The target was a bacterial single-stranded DNA-binding protein: MATATVAEDRGPEPLNAVQLRGRISAVPQTRELPSGDLVVTFRVAVPRPRRRGGGSRAVVDAIDIACWTARTRGYAVRLAVGDAVEVEGALRRRFFASGDGRVSRYEVEASTLRRPRPVRRG

The starting design was a 69-residue minibinder: GYYYKYPNESEPPDSPKAKELWYLIKEYRKTKDKKVKKEIFELVKKNPDLKYEDSYNYEYAERLLKEEQ

Computed backbone of the complex, before any changes:
């Protein structure tokens, strides 16, 4: 008798984790939603690593960050353009209606904000 | 520079159902009227596409309704 050795197909365990390290490139903004909930938003500029023989200009990614908890909002409002920050969170696709239809944008919903650790001199 | 806009901050969104949700949430905030909360629940239940028209207020409405359970 053949044994039923077929593994169950449970699919992959979901994963949505983002970690970024960069500098603030847009002043944090506090916004109030109709519910009375507050969100603080800012932008982090993350330089891409340079490749040997690459182009003459550094490429920088500008990433939108949203802070919904009292802890992350409190940290974020003290940030200024040029400050270094490390962000952990989740990638979110946000939708909203505009006059010409639906639009969406991606942002990172922060779970943790911290000061980056000092780098070692090489 | 470019700024990220949240369409539901100080003005309602453009689509009719998302606008209705925006106003109902504001009314519930002011009054805490259970009838208004029920209207929010019914609107969201009948209009699942709202998650693609105003994801922030849609997610708030879902959290609000889960707190009743």
């Amino acid at each position: 008798m053949a044994t039923a050795t077929v593994a169950e197909d449970r699919g992959p365990e979901p994963l949505n984790a983002v970690q970024l390290r960069g500098r603030i490139s847009a002043v944090p903004q506090t916004r109030e939603l109709p519910s009375g909930d507050l969100v603080v938003t800012f932008r982090v500029a993350v330089p891409r690593p340079r490749r040997r023989g690459g182009g003459s200009r550094a490429v920088v990614d500008a990433i939108d960050i949203a802070c919904w908890t009292a802890r992350t909002r409190g940290y974020a409002v003290r940030l200024a353009v040029g400050d270094a920050v490390e962000v952990e969170g989740a990638l979110r696709r946000r939708f909203f209606a505009s006059g010409d239809g639906r639009v969406s944008r991606y942002e990172v919903e922060a779970s943790t904000l911290r000061r980056p650790r000092p780098v070692r001199r090489g | 520079g470019y700024y990220y806009k949240y369409p539901n901050e100080s003005e309602p969104p453009d689509s009719p159902k998302a606008k209705e949700l925006w106003y109902l949430i504001k009314e519930y905030r002011k009054t805490k009227d259970k009838k208004v909360k029920k209207e929010i629940f019914e609107l969201v239940k009948k209009n699942p596409d709202l998650k693609y028209e105003d994801s922030y207020n849609y997610e708030y409405a879902e959290r609000l309704l889960k707190e009743e359970q």

The site centred on two stretches of the target. One, R31 to D37, included a loop presenting P34 and S35. The other, R94 to E107, offered two strands carrying the aromatic F95 and F96 among several arginines. The binder met them with an N-terminal loop and helices 1, 3 and 4. All structures and binding outcomes here are predictions, with no laboratory measurements behind them. A script chose the mutations, and each candidate was built on and compared with the best so far, the working design.

The first candidate was Y6W+W22F. In the binder's loop, Y6 lay against target R31 and T41 and hydrogen-bonded to E107, while W22 in helix 1 rested on target P34. Predicted binding was stronger, and both mutations were kept. W6 gave up the hydrogen bond but spread onto target D64, A66 and R105, and F22 stayed on P34. The broader ring may have helped, though neither mutation was tested alone here.

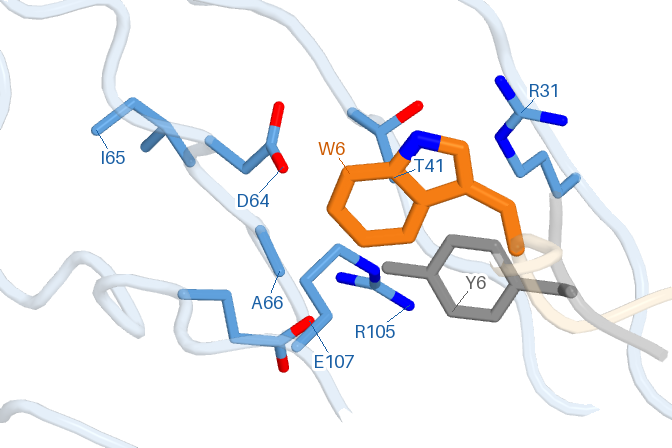
Y6W beside target R31, T41, R105 and E107, with the old side chain gray, the new one orange and target residues blue. Only one of the repeated predictions is pictured each time, with dashes for its possible hydrogen bonds; some don't hold up in repeat predictions, and the text doesn't count them.

Next came P7T+F22N+R29F. Binder P7 touched target L33, F22 touched target P34, and R29 in helix 1 formed a salt bridge with target E32. The result was a large predicted loss. No reliable bound arrangement emerged, so contacts could not explain it, although putting polar residues against L33 and P34 was a plausible cost.

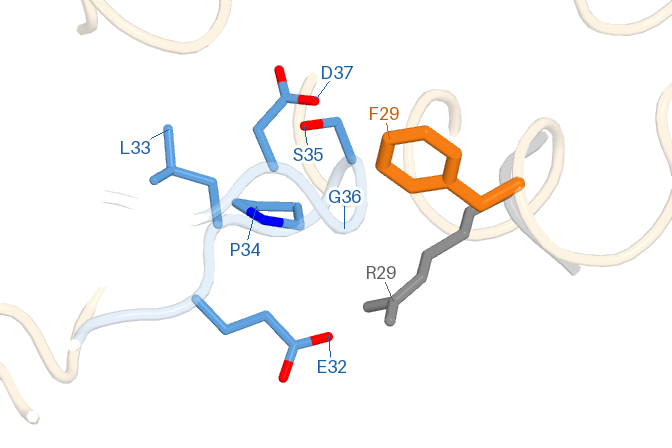
R29F, overlaid on the earlier pose, near target E32, S35 and G36.

P7L+D14F+K26T changed the same proline, along with binder D14, whose backbone paired with target A97, and K26, which leaned on target P34. Predicted binding was far weaker, and the binder's placement became uncertain. Losing the loop's rigid proline was one possible cause.

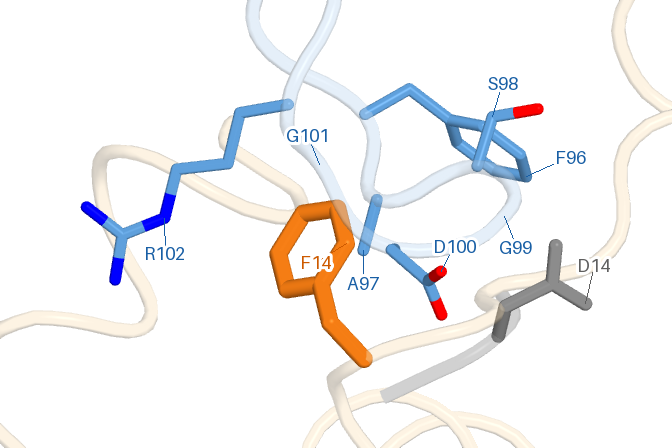
D14F, overlaid on the earlier pose, near target A97, S98 and G99.

W6Y+Y52E reversed the loop substitution around target R31 and R105 and replaced a helix 3 tyrosine lying against target F95 and R102. The modelled interface deteriorated sharply. Y6 returned to its narrower footprint, while E52 kept its neighbours and added a salt bridge to R102. That charge pair apparently could not make up for lost aromatic surface at one or both positions.

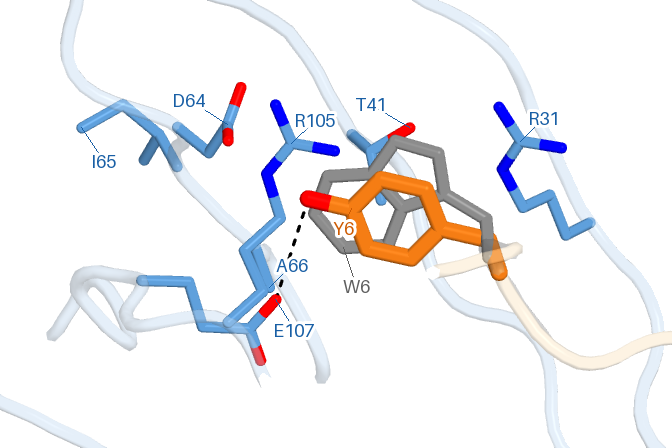
W6Y among target R31, T41, D64, R105 and E107.

E9P+D14V+R29H replaced three charged binder residues: E9 paired backbones with target E32, D14 did so with target A97, and R29 held the salt bridge to E32. This brought a predicted gain and became the working design. P9 lay against target R31 and L33, V14 kept its backbone pairing, and H29 hydrogen-bonded to the backbone of target S35. Binder N8 also reached R31, while W6 shifted toward target F95 and F96. The proline may have reshaped the loop, but the credit could not be divided.

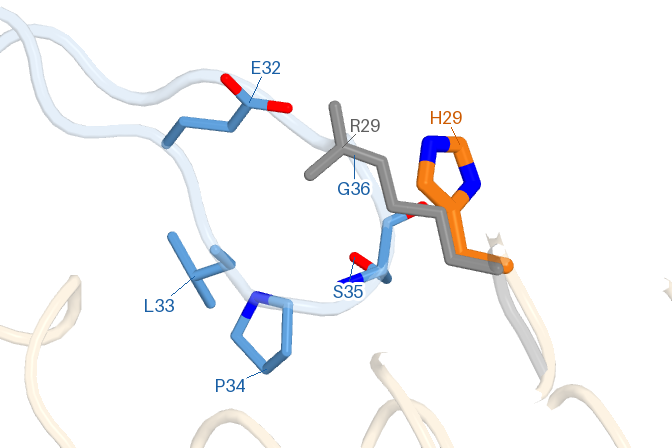
R29H beside target E32, S35 and G36.

In D49E+Y56K, the aspartate had formed a salt bridge with target R102, and the helix 4 tyrosine had touched target L33, W68 and R94 and hydrogen-bonded to E107. The candidate scored below the working design. E49 touched R102 without the bridge, and K56 lost L33 and E107. A longer acid may have fitted poorly, as may a positive lysine beside R94.

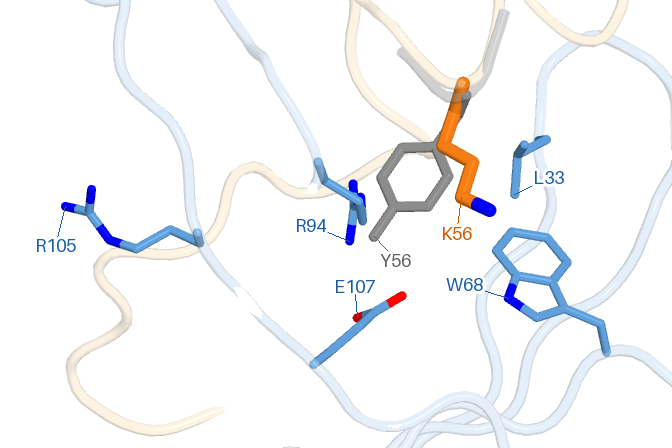
Y56K among target L33, W68, R94 and E107.

W6F+I25V+Y52M followed. Binder W6 spanned target R94 to F96 and V103 to R105, I25 in helix 1 sat on target P34 and S35, and Y52 met target F95 and R102. Predicted binding was essentially unchanged, so the working design stayed. All three replacements kept their partners, suggesting that other hydrophobic side chains could do similar jobs, although opposing effects might have cancelled.

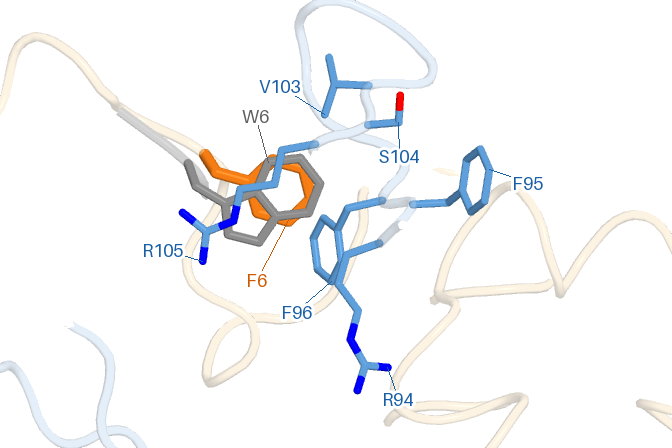
W6F against target R94 to F96 and V103 to R105.

W6Y was then tried alone, replacing the tryptophan lying across those two target strands. It scored about level and was not adopted. Y6 instead touched target D64 and hydrogen-bonded to E107, while binder V14 lost its backbone bond to target A97. The new contacts may have offset the lost ones; in this background, tryptophan was not essential.

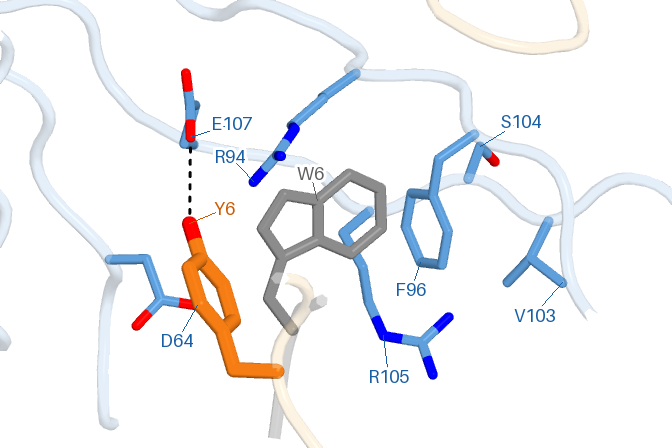
W6Y with target D64, F96, R105 and E107.

W6E+I25L+S55W altered the same tryptophan, the isoleucine on target P34 and S35, and a helix 4 serine hydrogen-bonded to the backbone of target F95. A large predicted loss followed, with no dependable placement of the binder. Tryptophan might have crowded the close backbone pairing at position 55, but removing the ring at position 6 was also suspect.

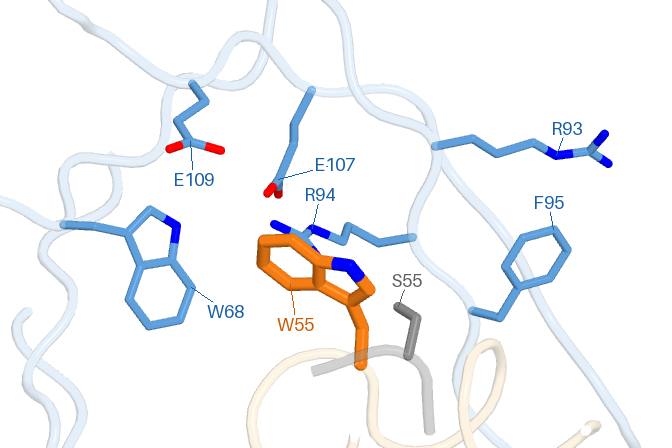
S55W, overlaid on the earlier pose, near target W68, R94 and F95.

Before S15I+N57Y, binder S15 in the loop only grazed target A97, and N57 in helix 4 touched target P34. The modelled interaction got much weaker. Both larger residues rested on those same partners, but binder P13 left target F96 and V14 lost its backbone bond to A97. The extra bulk may have displaced the loop.

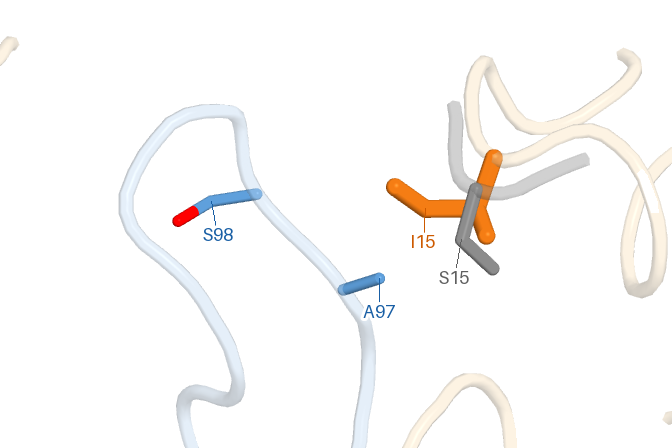
S15I beside target A97 and S98.

Y4F+K26L changed a loop tyrosine that brushed target V103 and the helix 1 lysine on target P34. It scored far below the working design. F4 had no consistent partner and L26 still touched P34, so the contacts left the size of the drop unexplained.

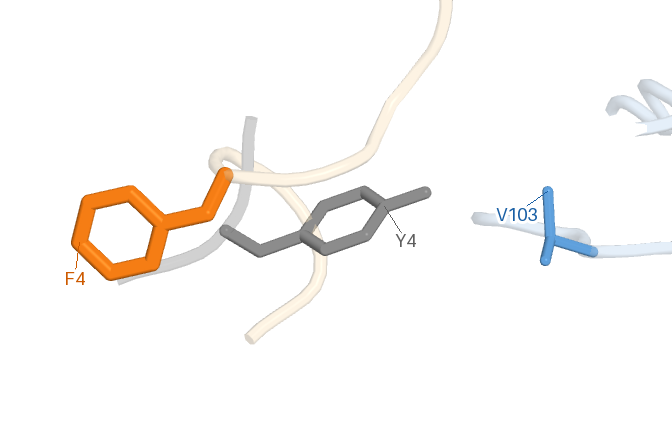
Y4F near target V103.

Y52E+D54Y replaced the binder tyrosine on target F95 and R102 and a loop aspartate on target F96. Predicted binding weakened greatly. E52 again formed a salt bridge with R102 and Y54 stayed on F96, but binder P13 lost F96 and V14 lost its backbone bond. Both candidates carrying Y52E had fared badly, hinting that nonpolar surface mattered more there than charge, though neither isolated it.

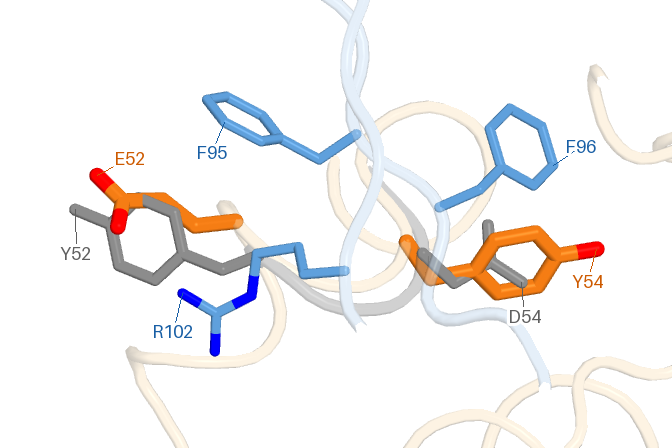
Y52E+D54Y beside target F95, F96 and R102.

With N8S+F22M+E59H, the binder contacts involved were N8's hydrogen bond to target R31, F22's ring on target P34 and E59's salt bridge from helix 4 to target R94. The predicted loss was large. The complex was too uncertain to read, and any of the three mutations could have been responsible.

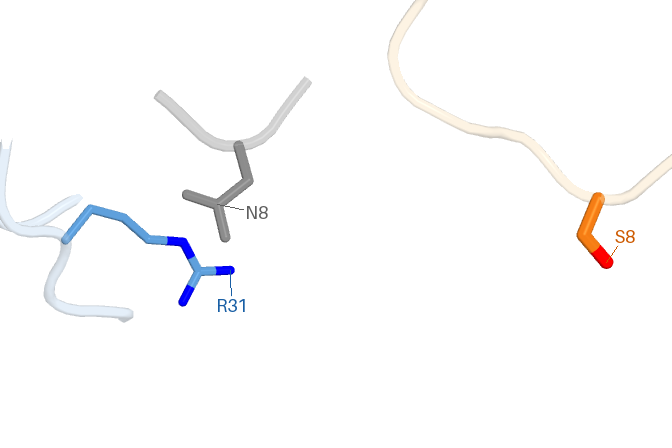
N8S, overlaid on the earlier pose, near target R31.

Y4E put an acid in place of the tyrosine that skimmed target V103. The modelled interaction held roughly steady, and the working design was retained. E4 made only glancing contact with target R43, consistent with a position at the edge of the interface.

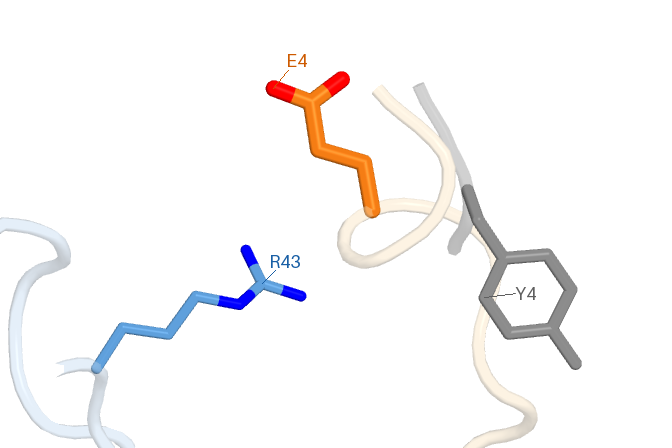
Y4E near target R43, with the old binder overlaid on the new pose.

I25H exchanged the isoleucine on target P34 and S35 for a polar ring. The modelled interface deteriorated badly. H25 kept P34 but lost S35, suggesting that histidine's shape or polarity suited this close approach to the target loop poorly.

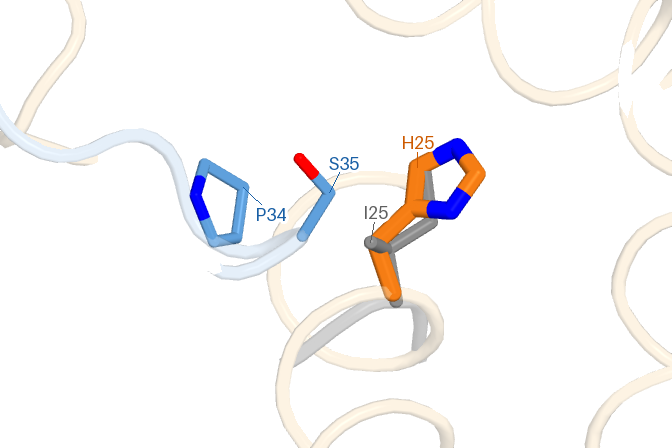
I25H against target P34 and S35.

I25V shortened that same isoleucine, on target P34 and S35, by one carbon. Predicted binding was stronger, and the mutation joined the working design. V25 kept both partners, so the contacts gave no direct explanation; a smaller nonpolar side chain may simply have fitted more comfortably. In hindsight, W6F or Y52M may have masked this benefit earlier.

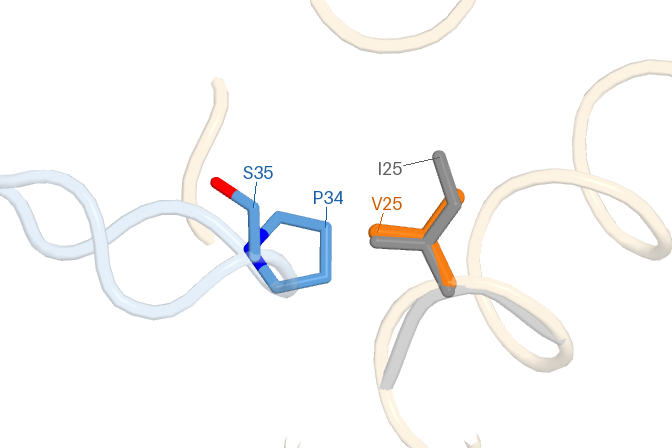
I25V against target P34 and S35.

W6Y+E53R combined replacement of the strand-spanning tryptophan with a charge reversal in helix 3, where E53 paired backbones with target A97 and formed a salt bridge with target R102. The candidate scored far lower. R53 kept the backbone bond but lost R102, and Y6 again turned to target D64 and E107. Because W6Y alone had been about neutral, repulsion between R53 and R102 was the likelier cause.

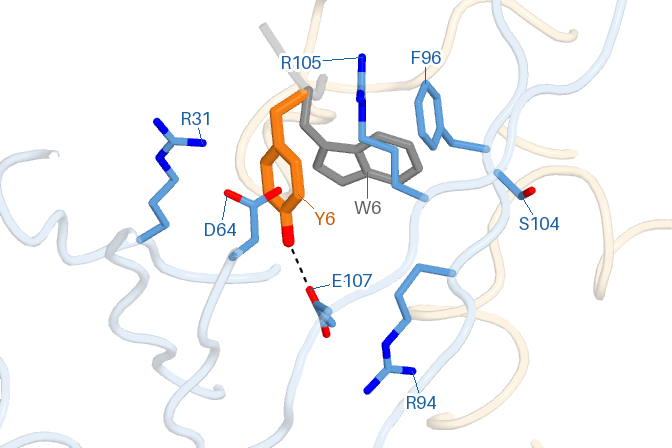
W6Y among target D64, R94, F96, R105 and E107.

S10A+Y56A trimmed a loop serine hydrogen-bonded to the backbone of target E32 and the tyrosine nestled among target L33, W68, R94 and F96. Predicted binding fell steeply. A10 and A56 scarcely reached E32 and L33, respectively, and binder W6 lost much of its hold on the strands. Removing the ring that linked both stretches of the site probably mattered, though the lost hydrogen bond could have contributed.

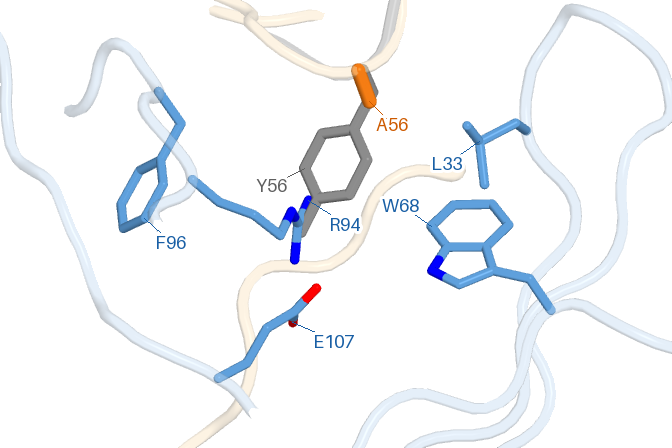
Y56A among target L33, W68, R94 and F96.

H29N+Y52H+D54A changed the binder residues on target S35 and G36, on F95 and R102, and on F96, respectively. The modelled interaction was much weaker. The binder shifted: N29 hydrogen-bonded to the backbone of target P34, H52 hardly met F95, A54 had no stable partner, and W6 came away from target R94 to F96. Poorer packing around the two target phenylalanines may have allowed the slip.

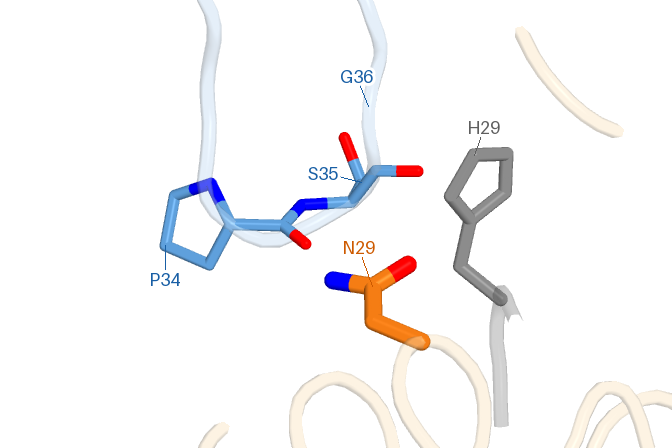
H29N beside target P34, S35 and G36.

The best design overall carried Y6W+E9P+D14V+W22F+I25V+R29H, with a confidently modelled interface and a large predicted gain over the start: GYYYKWPNPSEPPVSPKAKELFYLVKEYHKTKDKKVKKEIFELVKKNPDLKYEDSYNYEYAERLLKEEQ

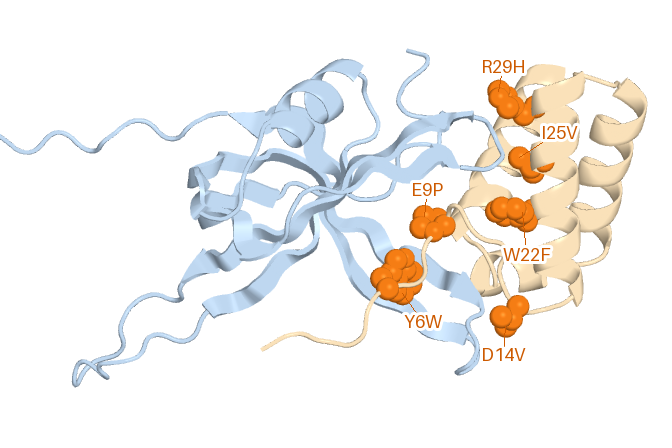
The final complex, with the target pale blue, the binder pale orange and side chains that differ from the start as orange spheres.

Taken together, the predictions favored a binder that covered target F95 and F96 with aromatic and nonpolar surface while pairing with the nearby backbone. On the binder, that meant a ring at position 6, where tryptophan, tyrosine and phenylalanine all appeared workable, tyrosine at 56, and tyrosine or perhaps methionine at 52. V14, E53 and the small S55 supplied the backbone bonds. Acidic residues at 49, 53 and 59 complemented target R102 and R94.

At the target's P34 and S35 loop, the clearest predicted preference was for a compact nonpolar residue at binder position 25, with valine above isoleucine and histidine far below. Binder F22 and H29 accompanied it, and P7, N8 and P9 lined the N-terminal loop, although their individual contributions remained unresolved.

Besides histidine at 25, the predictions argued against a positive charge at binder position 53, glutamate or histidine at 52, loss of the ring at 56 or the proline at 7, and added bulk at 15, 55 or 57. Those warnings came from combined mutations and were correspondingly less certain.